A glutamate projected from a helical stretch of the target, a cyanobacterial protein containing a type I restriction modification DNA specificity domain. Beside it lay a glutamine, followed by a largely nonpolar patch of alanine, leucines and tyrosine. The binder facing this surface was a nanobody.

Target sequence: MSYPVHPLQDVGESIFQGLSVSRYREKGGVSELIVNVKDLDSIYINQELETIEFSSTANIDRYRLRENDVVIAIRGSLLKSAVVTKTSQGGIAGQNVAIFRPKDVKIVSPGYIAVLMRSVWIKQTFLMLQQRSSTTLPSIRVSEIRSIKVPIPEMDIQNEIVQAFLLLEQYKSLSLEAIRTRENLIETFLAELLER

Starting nanobody: EVQLVESGGGLVQPGGSLRLSCAASGYDFGDYSMGWYRQAPGKGREFVAAILTLGFTFYADSVKGRFTISRDNSKNTVYLQMNSLRAEDTAVYYCAALDFYGSNKTYWGQGTQVTVSS

Co-folded model of the target and the binder:
């Protein structure tokens, strides 16, 4: 089976980098919600976001997130991605992320793009791009993200992939909780035995 | 409003079989993935099995080969056939409807008790 392959720029309305928050931060300024790499653990951003105060003269509106934007980590060792929801829309994107804004969500699911950006083959592509960088702060350029080719299958396939990913992430989370419970029991047993 | 009603739980001997059913209403059943989860006393909730909208199935390692999930979209029902039951399978079993369209919300049934005991 083959499916159509497209550069992200062809299925995106826009692709851009977030704002340098430290440069525009001002105590006593306008309060705004911020999305950074730490907010991308789940593929949907539904948690409470950090608030940062910005200069009232800062031009920040072009970094404002809309529902269905895909936020992609572009710096550091973590290659994470997540979809902006009704809860997180209106927040300001930080500088360590790029934003993919879908052209038509009926053709390209934002959840599907978020899952793909976490895939092994995309990670391998990002690692190769970082190796080409000679800077002291390796990062992925927005121009490089625009050119990444992704398969665009039918929407029911895109949705099934998102459902499978979310199920398997939940299973992983529950399994990790079970491991931590066993580790806690061992520590409790040791503490009780040694204090006798 | 999403409603899930489990049935088919009970007391069974080790090595025995049970079939759980979950009748669903209040949503378009064919658009949602369905799952079974379980919780034994003093433990966290554990994934058991899921069936996705296109029919792909997933199983926890502990039940693979013994349990089979299926769905009948005409009856808005998901099933869990449990064979070769063991004492460690004793738990309350919950049916779940998985909403992956941005909300990442899970709808739960009330649960049905399965007890595997001599």
């Amino acid at each position: 089976m083959s499916y159509p392959v497209h550069p992200l720029q062809d299925v995106g309305e826009s692709i851009f980098q977030g704002l340098s928050v430290s440069r525009y931060r001002e105590k006593g300024g306008v309060s705004e919600l911020i999305v950074n790499v730490k907010d991308l653990d789940s593929i949907y951003i539904n948690q409470e976001l950090e608030t940062i105060e910005f200069s009232s003269t800062a031009n920040i509106d072009r970094y404002r997130l809309r529902e269905n934007d895909v936020v992609i980590a572009i710096r550091g060792s973590l290659l994470k991605s997540a979809v902006v929801t009704k809860t997180s829309q209106g927040g300001i994107a930080g500088q360590n992320v790029a934003i993919f804004r879908p052209k038509d969500v009926k053709i390209v699911s934002p959840g599907y793009i978020a899952v793909l950006m976490r895939s092994v083959w995309i990670k391998q592509t990002f690692l190769m791009l970082q190796q080409r960088s000679s800077t002291t702060l390796p990062s992925i350029r927005v121009s490089e993200i625009r050119s990444i080719k992704v398969p665009i299958p039918e929407m029911d396939i895109q949705n099934e992939i998102v459902q499978a990913f979310l199920l398997l992430e939940q299973y992983k989370s529950l399994s990790l909780e079970a491991i931590r419970t066993r580790e806690n029991l061992i520590e409790t047993f040791l503490a009780e035995l040694l204090e006798r | 409003e999403v409603q899930l009603v489990e049935s088919g739980g009970g007391l069974v001997q080790p090595g025995g079989s049970l079939r759980l059913s979950c009748a669903a209403s209040g949503y378009d059943f064919g658009d949602y993935s369905m799952g079974w989860y379980r919780q034994a006393p003093g433990k966290g909730r554990e994934f058991v099995a899921a069936i996705l909208t296109l029919g792909f199935t997933f199983y926890a390692d502990s039940v693979k080969g013994r349990f089979t999930i299926s769905r009948d979209n005409s009856k808005n029902t998901v099933y869990l056939q449990m064979n070769s039951l063991r004492a460690e399978d004793t738990a309350v079993y919950y049916c779940a409807a998985l909403d992956f369209y941005g909300s990442n919300k899970t709808y739960w049934g009330q649960g049905t008790q399965v007890t595997v005991s001599s």

All structures and binding effects described here were computed and would need testing by experiment. Numbering is sequential along each chain and follows no antibody scheme.

At the start, that glutamate, target Glu160, was surrounded by Leu52, Thr53, Leu54 and Phe56 of the binder's CDR2 loop. Ser33 in CDR1 hydrogen-bonded to target Gln163, while binder Phe47, Ala50 and Phe58 covered target Leu167.

## Trial 1: Positions 52 and 56

Leu52Gly/Phe56Leu in CDR2 greatly reduced predicted binding relative to the starting design. Leu52 had rested against target Glu160, Gln163 and Ala164, and Phe56 against Glu160, but the variant could not be placed reliably. Glycine may have left a cavity and loosened the loop, although the two replacements were not separated.

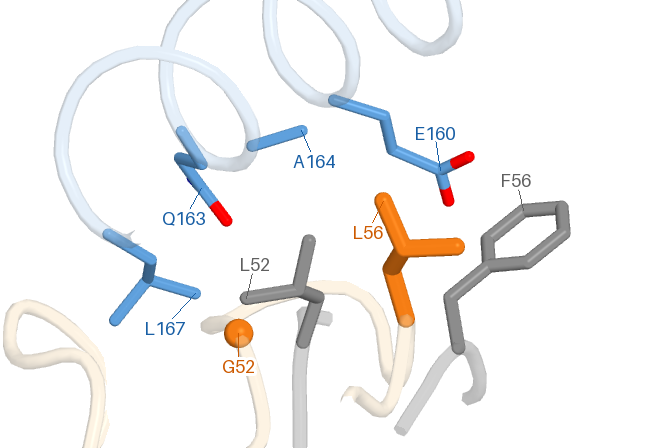
Leu52Gly/Phe56Leu, with old side chains in gray, new in orange, and target Glu160, Gln163, Ala164 and Leu167 in blue. Dashes in these pictures mark polar contacts in a single prediction; the description keeps to bonds found in a majority of the models.

## Trial 2: Position 102

Gly102Pro in CDR3 was computed to be favorable and gave a new running best. Neither residue touched the target consistently, but binder Phe100 gained packing with target Gln170, and binder Tyr101 with target Tyr44. Proline restricts the backbone, so it may have helped by positioning its neighbors.

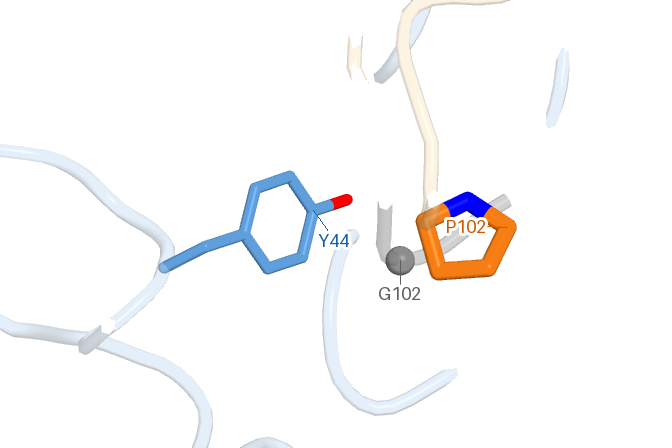
Gly102Pro, shown with target Tyr44.

## Trial 3: Positions 53 and 100

Thr53Tyr/Phe100Gln was predicted to be very harmful. Thr53 had hydrogen-bonded to target Glu160 through both backbone and side chain, while Phe100 in CDR3 had covered target Leu166, Leu167 and Gln170. No dependable complex emerged. Losing either the compact hydroxyl-bearing residue or the nonpolar ring could have been responsible.

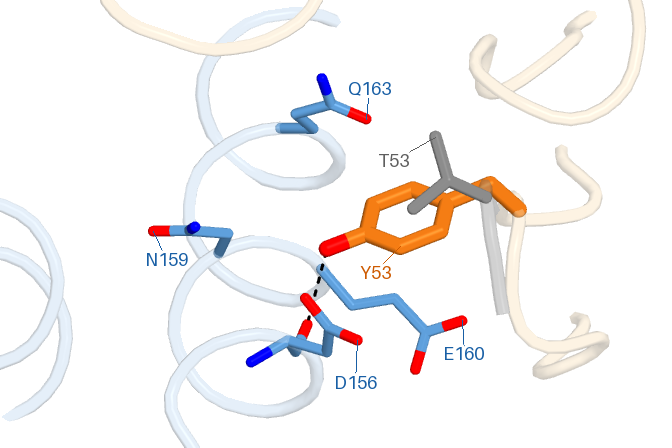
Thr53Tyr, with target Asp156, Asn159, Glu160 and Gln163.

## Trial 4: Positions 54 and 100

With Leu54Phe/Phe100Tyr, predicted binding was sharply reduced. Leu54 had lain against target Asp156, Ile157 and Glu160, and Phe100 against the target's leucine patch. Both replacements enlarged side chains already in contact, which suggested crowding, but the variant's placement was too uncertain to show it.

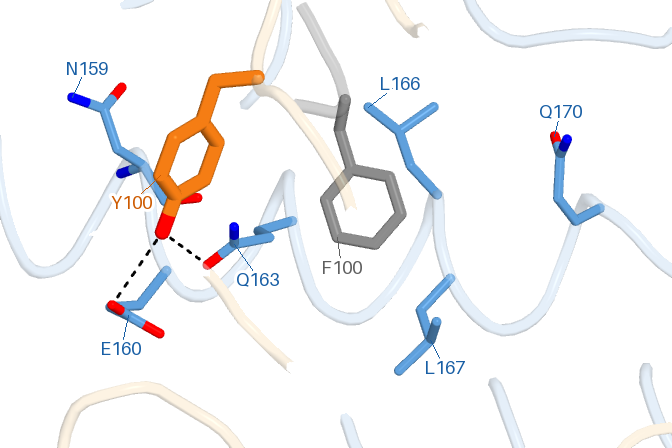
Phe100Tyr, with target residues including Leu166, Leu167 and Gln170.

## Trial 5: Positions 56 and 101

Phe56Ser/Tyr101Arg improved predicted binding, and both replacements joined Pro102 in the running best. Where Phe56 had only leaned on target Glu160, serine hydrogen-bonded to it through backbone and hydroxyl. Arg101 merely grazed target Tyr44, against which Tyr101 had packed.

Binder Leu52 and Thr53 also gained contacts with target Gln163, although binder Ala60 and Asp61 left target Tyr171, and Phe100 left target Leu166. Giving the carboxylate more hydrogen-bond donors was a plausible source of the gain, but neither replacement was tested alone.

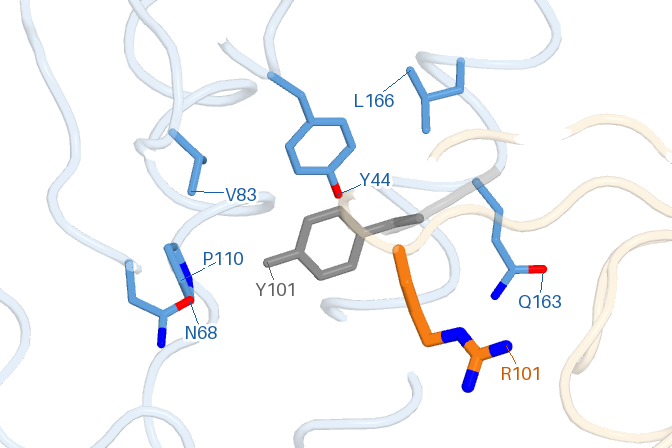
Tyr101Arg, with target residues including Tyr44, Gln163 and Leu166.

## Trial 6: Positions 52 and 101

Leu52Tyr/Arg101Tyr was computed to be strongly unfavorable. Leu52 had fitted against target Glu160, Gln163 and Ala164, whereas the variant had no well-defined binding mode. Because tyrosine had been tolerated at 101 in earlier designs, suspicion fell mainly on the bulky ring at 52.

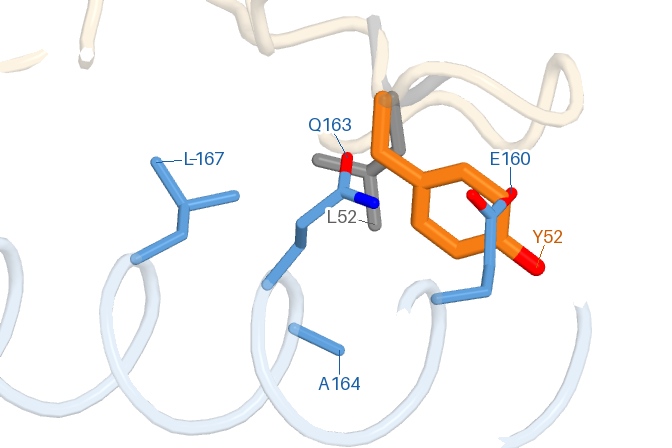
Leu52Tyr, laid onto the earlier design's pose, with target Glu160, Gln163, Ala164 and Leu167.

## Trial 7: Position 98

Leu98Tyr in CDR3 reduced predicted binding. Tyrosine packed against target Leu167 and Gln170, which leucine had only brushed. However, binder Ser33 and Tyr37 lost their hydrogen bonds to target Gln163 and Gln170, and binder Phe47 lost contact with Leu167. The ring apparently gained its place at the expense of its neighbors.

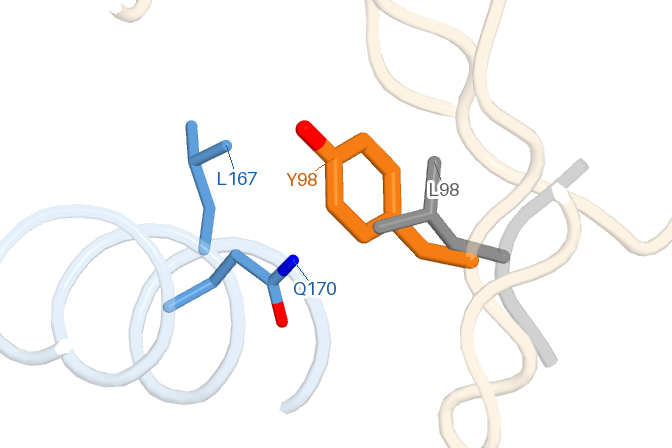
Leu98Tyr, with target Leu167 and Gln170.

## Trial 8: Position 33

Ser33Pro in CDR1 was predicted to be helpful and was carried into the running best. A hydrogen bond to target Gln163 gave way to packing against the same residue. Binder Phe100 shifted from target Asn159 and Val162 to Leu166 and Leu167, while binder Asn104 lost contact with target Tyr44. A compact, rigid residue, together with better nonpolar contact nearby, may have outweighed the lost bond.

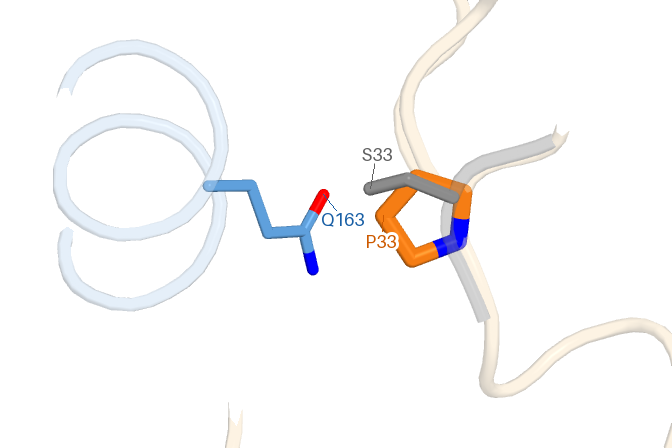
Ser33Pro, with target Gln163.

## Trial 9: Position 58

Phe58Gln in CDR2 was computed to be unfavorable. The ring had spanned target Ala164, Leu167 and Leu168, whereas glutamine reached only Leu167. Binder Thr53 and Leu54 also lost their hydrogen bonds to target Glu160. Aromatic cover of the nonpolar patch therefore seemed to steady the polar contacts along the loop.

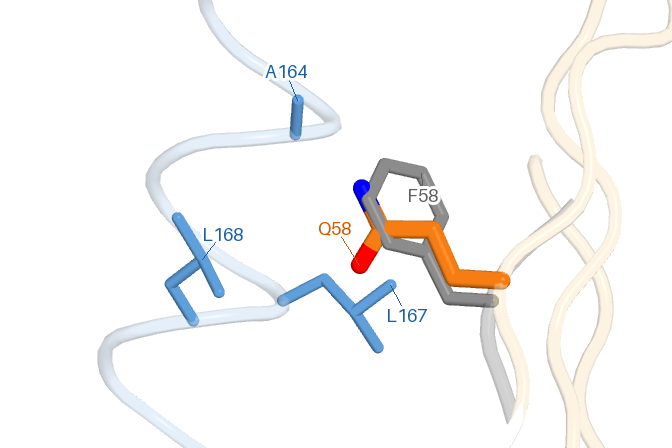
Phe58Gln, with target Ala164, Leu167 and Leu168.

## Trial 10: Positions 33 and 52

After Pro33Tyr/Leu52Lys, predicted binding fell far below that of the running best. Both original residues had touched target Gln163, with Leu52 also reaching Glu160 and Ala164, and the variant found no convincing position. Lysine might in principle pair with the glutamate, but burying its charge, or fitting tyrosine into proline's space, may have cost more.

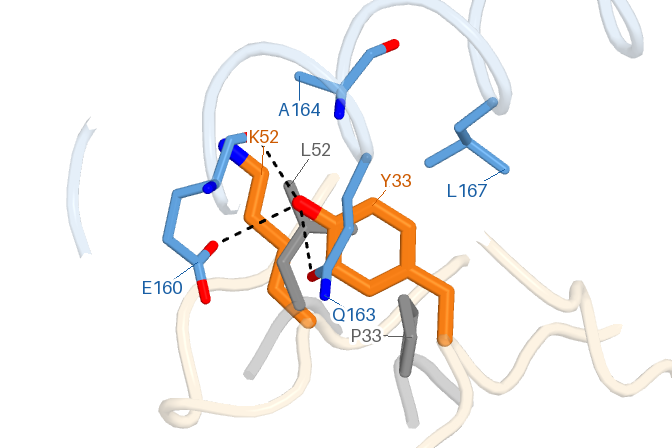
Pro33Tyr/Leu52Lys, with target Glu160, Gln163, Ala164 and Leu167.

## Trial 11: Position 52

Leu52Tyr alone was predicted to be severely harmful. Leucine's fit against target Glu160, Gln163 and Ala164 gave way to an unreliable complex. This replacement was thus sufficient for a loss like that in trial 6, probably because the space against the helix could not accommodate a long, rigid phenol.

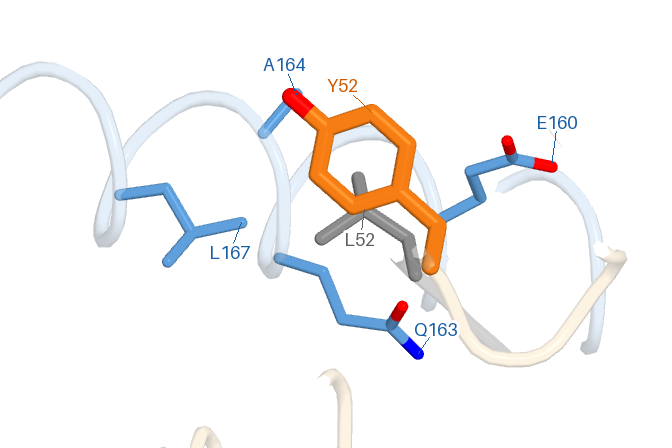
Leu52Tyr, with target Glu160, Gln163, Ala164 and Leu167.

## Trial 12: Position 33

Pro33Lys greatly reduced predicted binding. Lysine kept the packing with target Gln163 and added a hydrogen bond to its backbone. Yet binder Phe58 lost target Leu168, and Phe100 exchanged target Leu166 and Leu167 for Asn159. The new bond appeared to be poor compensation for uncovering the leucines.

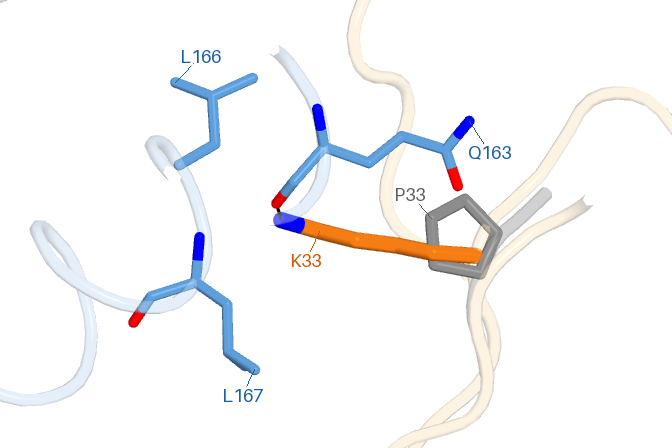
Pro33Lys, with target Gln163, Leu166 and Leu167.

## Trial 13: Position 54

On its own, Leu54Phe was computed to be unfavorable. The backbone bond to target Glu160 survived, as did packing with Asp156 and Glu160, but contact with target Ile157 disappeared. Binder Thr53 also lost its side-chain bond to Glu160. A flat ring seemed to fit here less well than a branched aliphatic group.

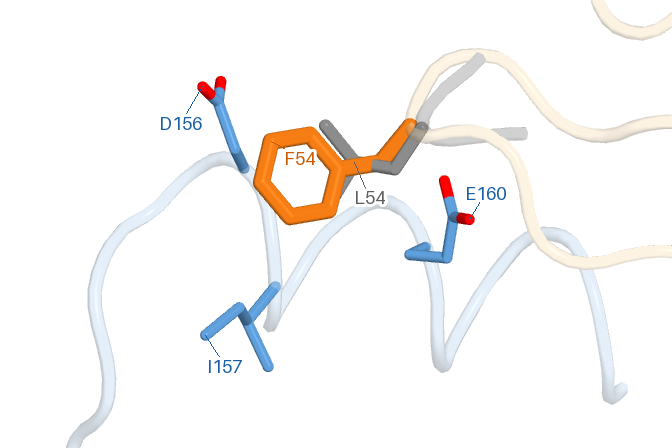
Leu54Phe, with target Asp156, Ile157 and Glu160.

## Trial 14: Positions 33 and 56

Pro33Asn/Ser56Gly caused a large reduction in predicted binding. Pro33 had rested on target Gln163 and Ser56 had bonded to target Glu160; the variant's contacts could not be assigned with confidence. The pair removed a hydroxyl and probably made both loops more flexible, though each replacement's share remained unknown.

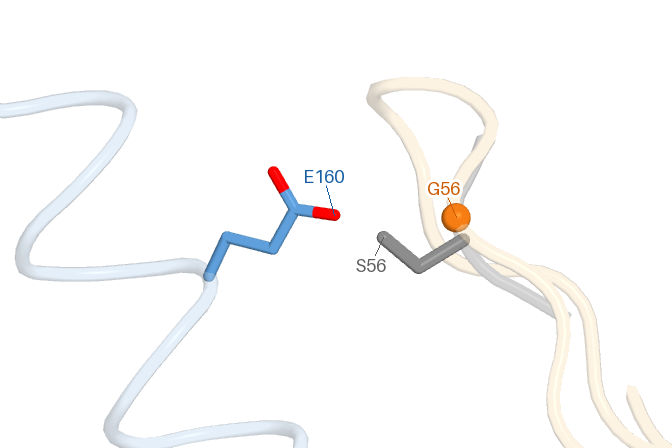
Ser56Gly, with target Glu160.

## Trial 15: Positions 52 and 53

Leu52Phe/Thr53Ile was predicted to be highly harmful. Phenylalanine kept leucine's contacts and added target Leu167, but isoleucine scarcely reached target Glu160 and Gln163, to which threonine had hydrogen-bonded. Binder Ser56 lost its backbone bond to Glu160 and Phe58 left target Ala164, although Ala60 regained target Tyr171. Extra packing apparently could not replace the polar network, whichever replacement disturbed it more.

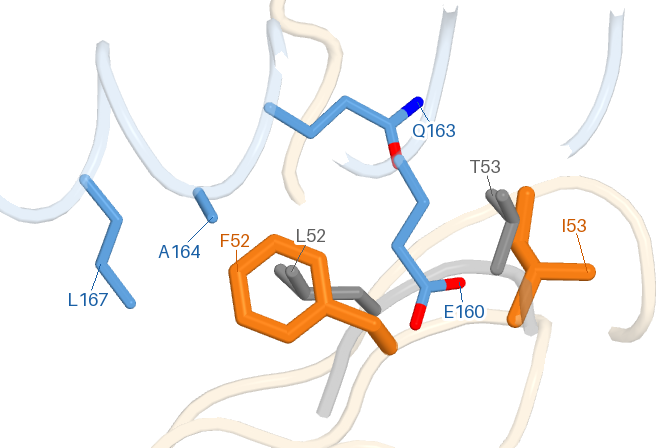
Leu52Phe/Thr53Ile, with target Glu160, Gln163, Ala164 and Leu167.

## Trial 16: Position 54

Leu54Ile left predicted binding essentially unchanged, and the running best kept leucine. Isoleucine preserved the packing with target Asp156, Ile157 and Glu160 and the backbone bond to Glu160. Binder Gly55 added another backbone bond to that glutamate, without evident benefit. The two isomers appeared interchangeable here.

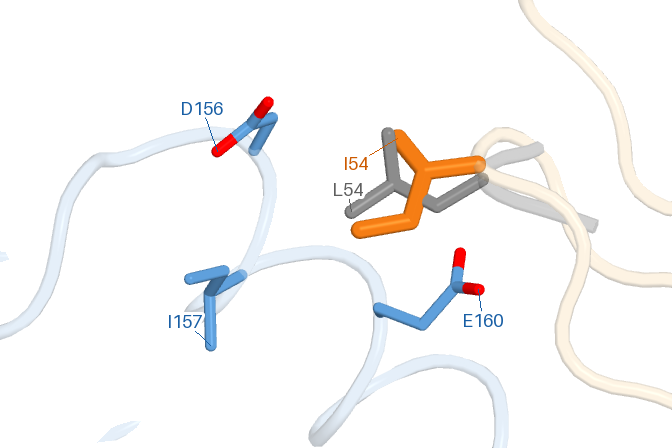
Leu54Ile, with target Asp156, Ile157 and Glu160.

## The resulting design

The best design overall came from trial 8 and carried Ser33Pro/Phe56Ser/Tyr101Arg/Gly102Pro. Its predicted binding was much improved over the start, and its interface was modelled with confidence.

Final nanobody: EVQLVESGGGLVQPGGSLRLSCAASGYDFGDYPMGWYRQAPGKGREFVAAILTLGSTFYADSVKGRFTISRDNSKNTVYLQMNSLRAEDTAVYYCAALDFRPSNKTYWGQGTQVTVSS

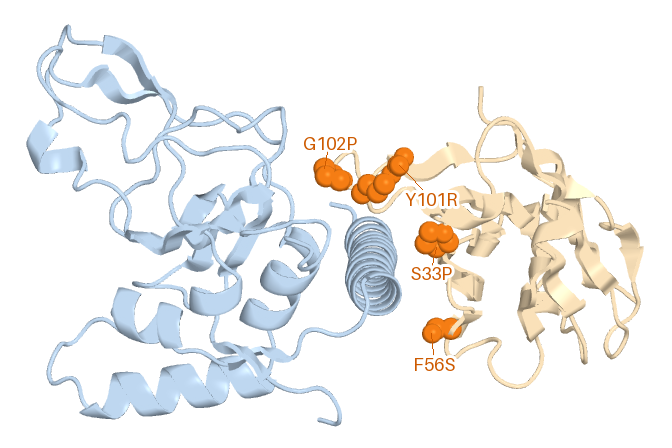
The final complex, with the target in pale blue, the binder in pale orange, and side chains differing from the start as orange spheres.

The predictions favored a binder that surrounded target Glu160 with hydrogen-bond donors: the small hydroxyl residues Thr53 and Ser56, together with the CDR2 backbone. Beside them, they favored aliphatic packing from leucine at 52 and leucine or isoleucine at 54. Binder Phe47, Phe58 and Phe100 covered the target's nonpolar patch, and framework Tyr37 bonded to target Gln170, although positions 37 and 47 were never varied. Proline suited binder position 33, against target Gln163, and position 102, which in the final model touched target Tyr44, Asn46 and Thr85.

The replacements to avoid, by these predictions, were aromatic rings at 52, 54 or 98, a long charged side chain at 33, and a polar substitute for Phe58. An added contact tended to be a poor trade when it disturbed the existing hydrogen bonds or the aromatic cover of the target's leucines.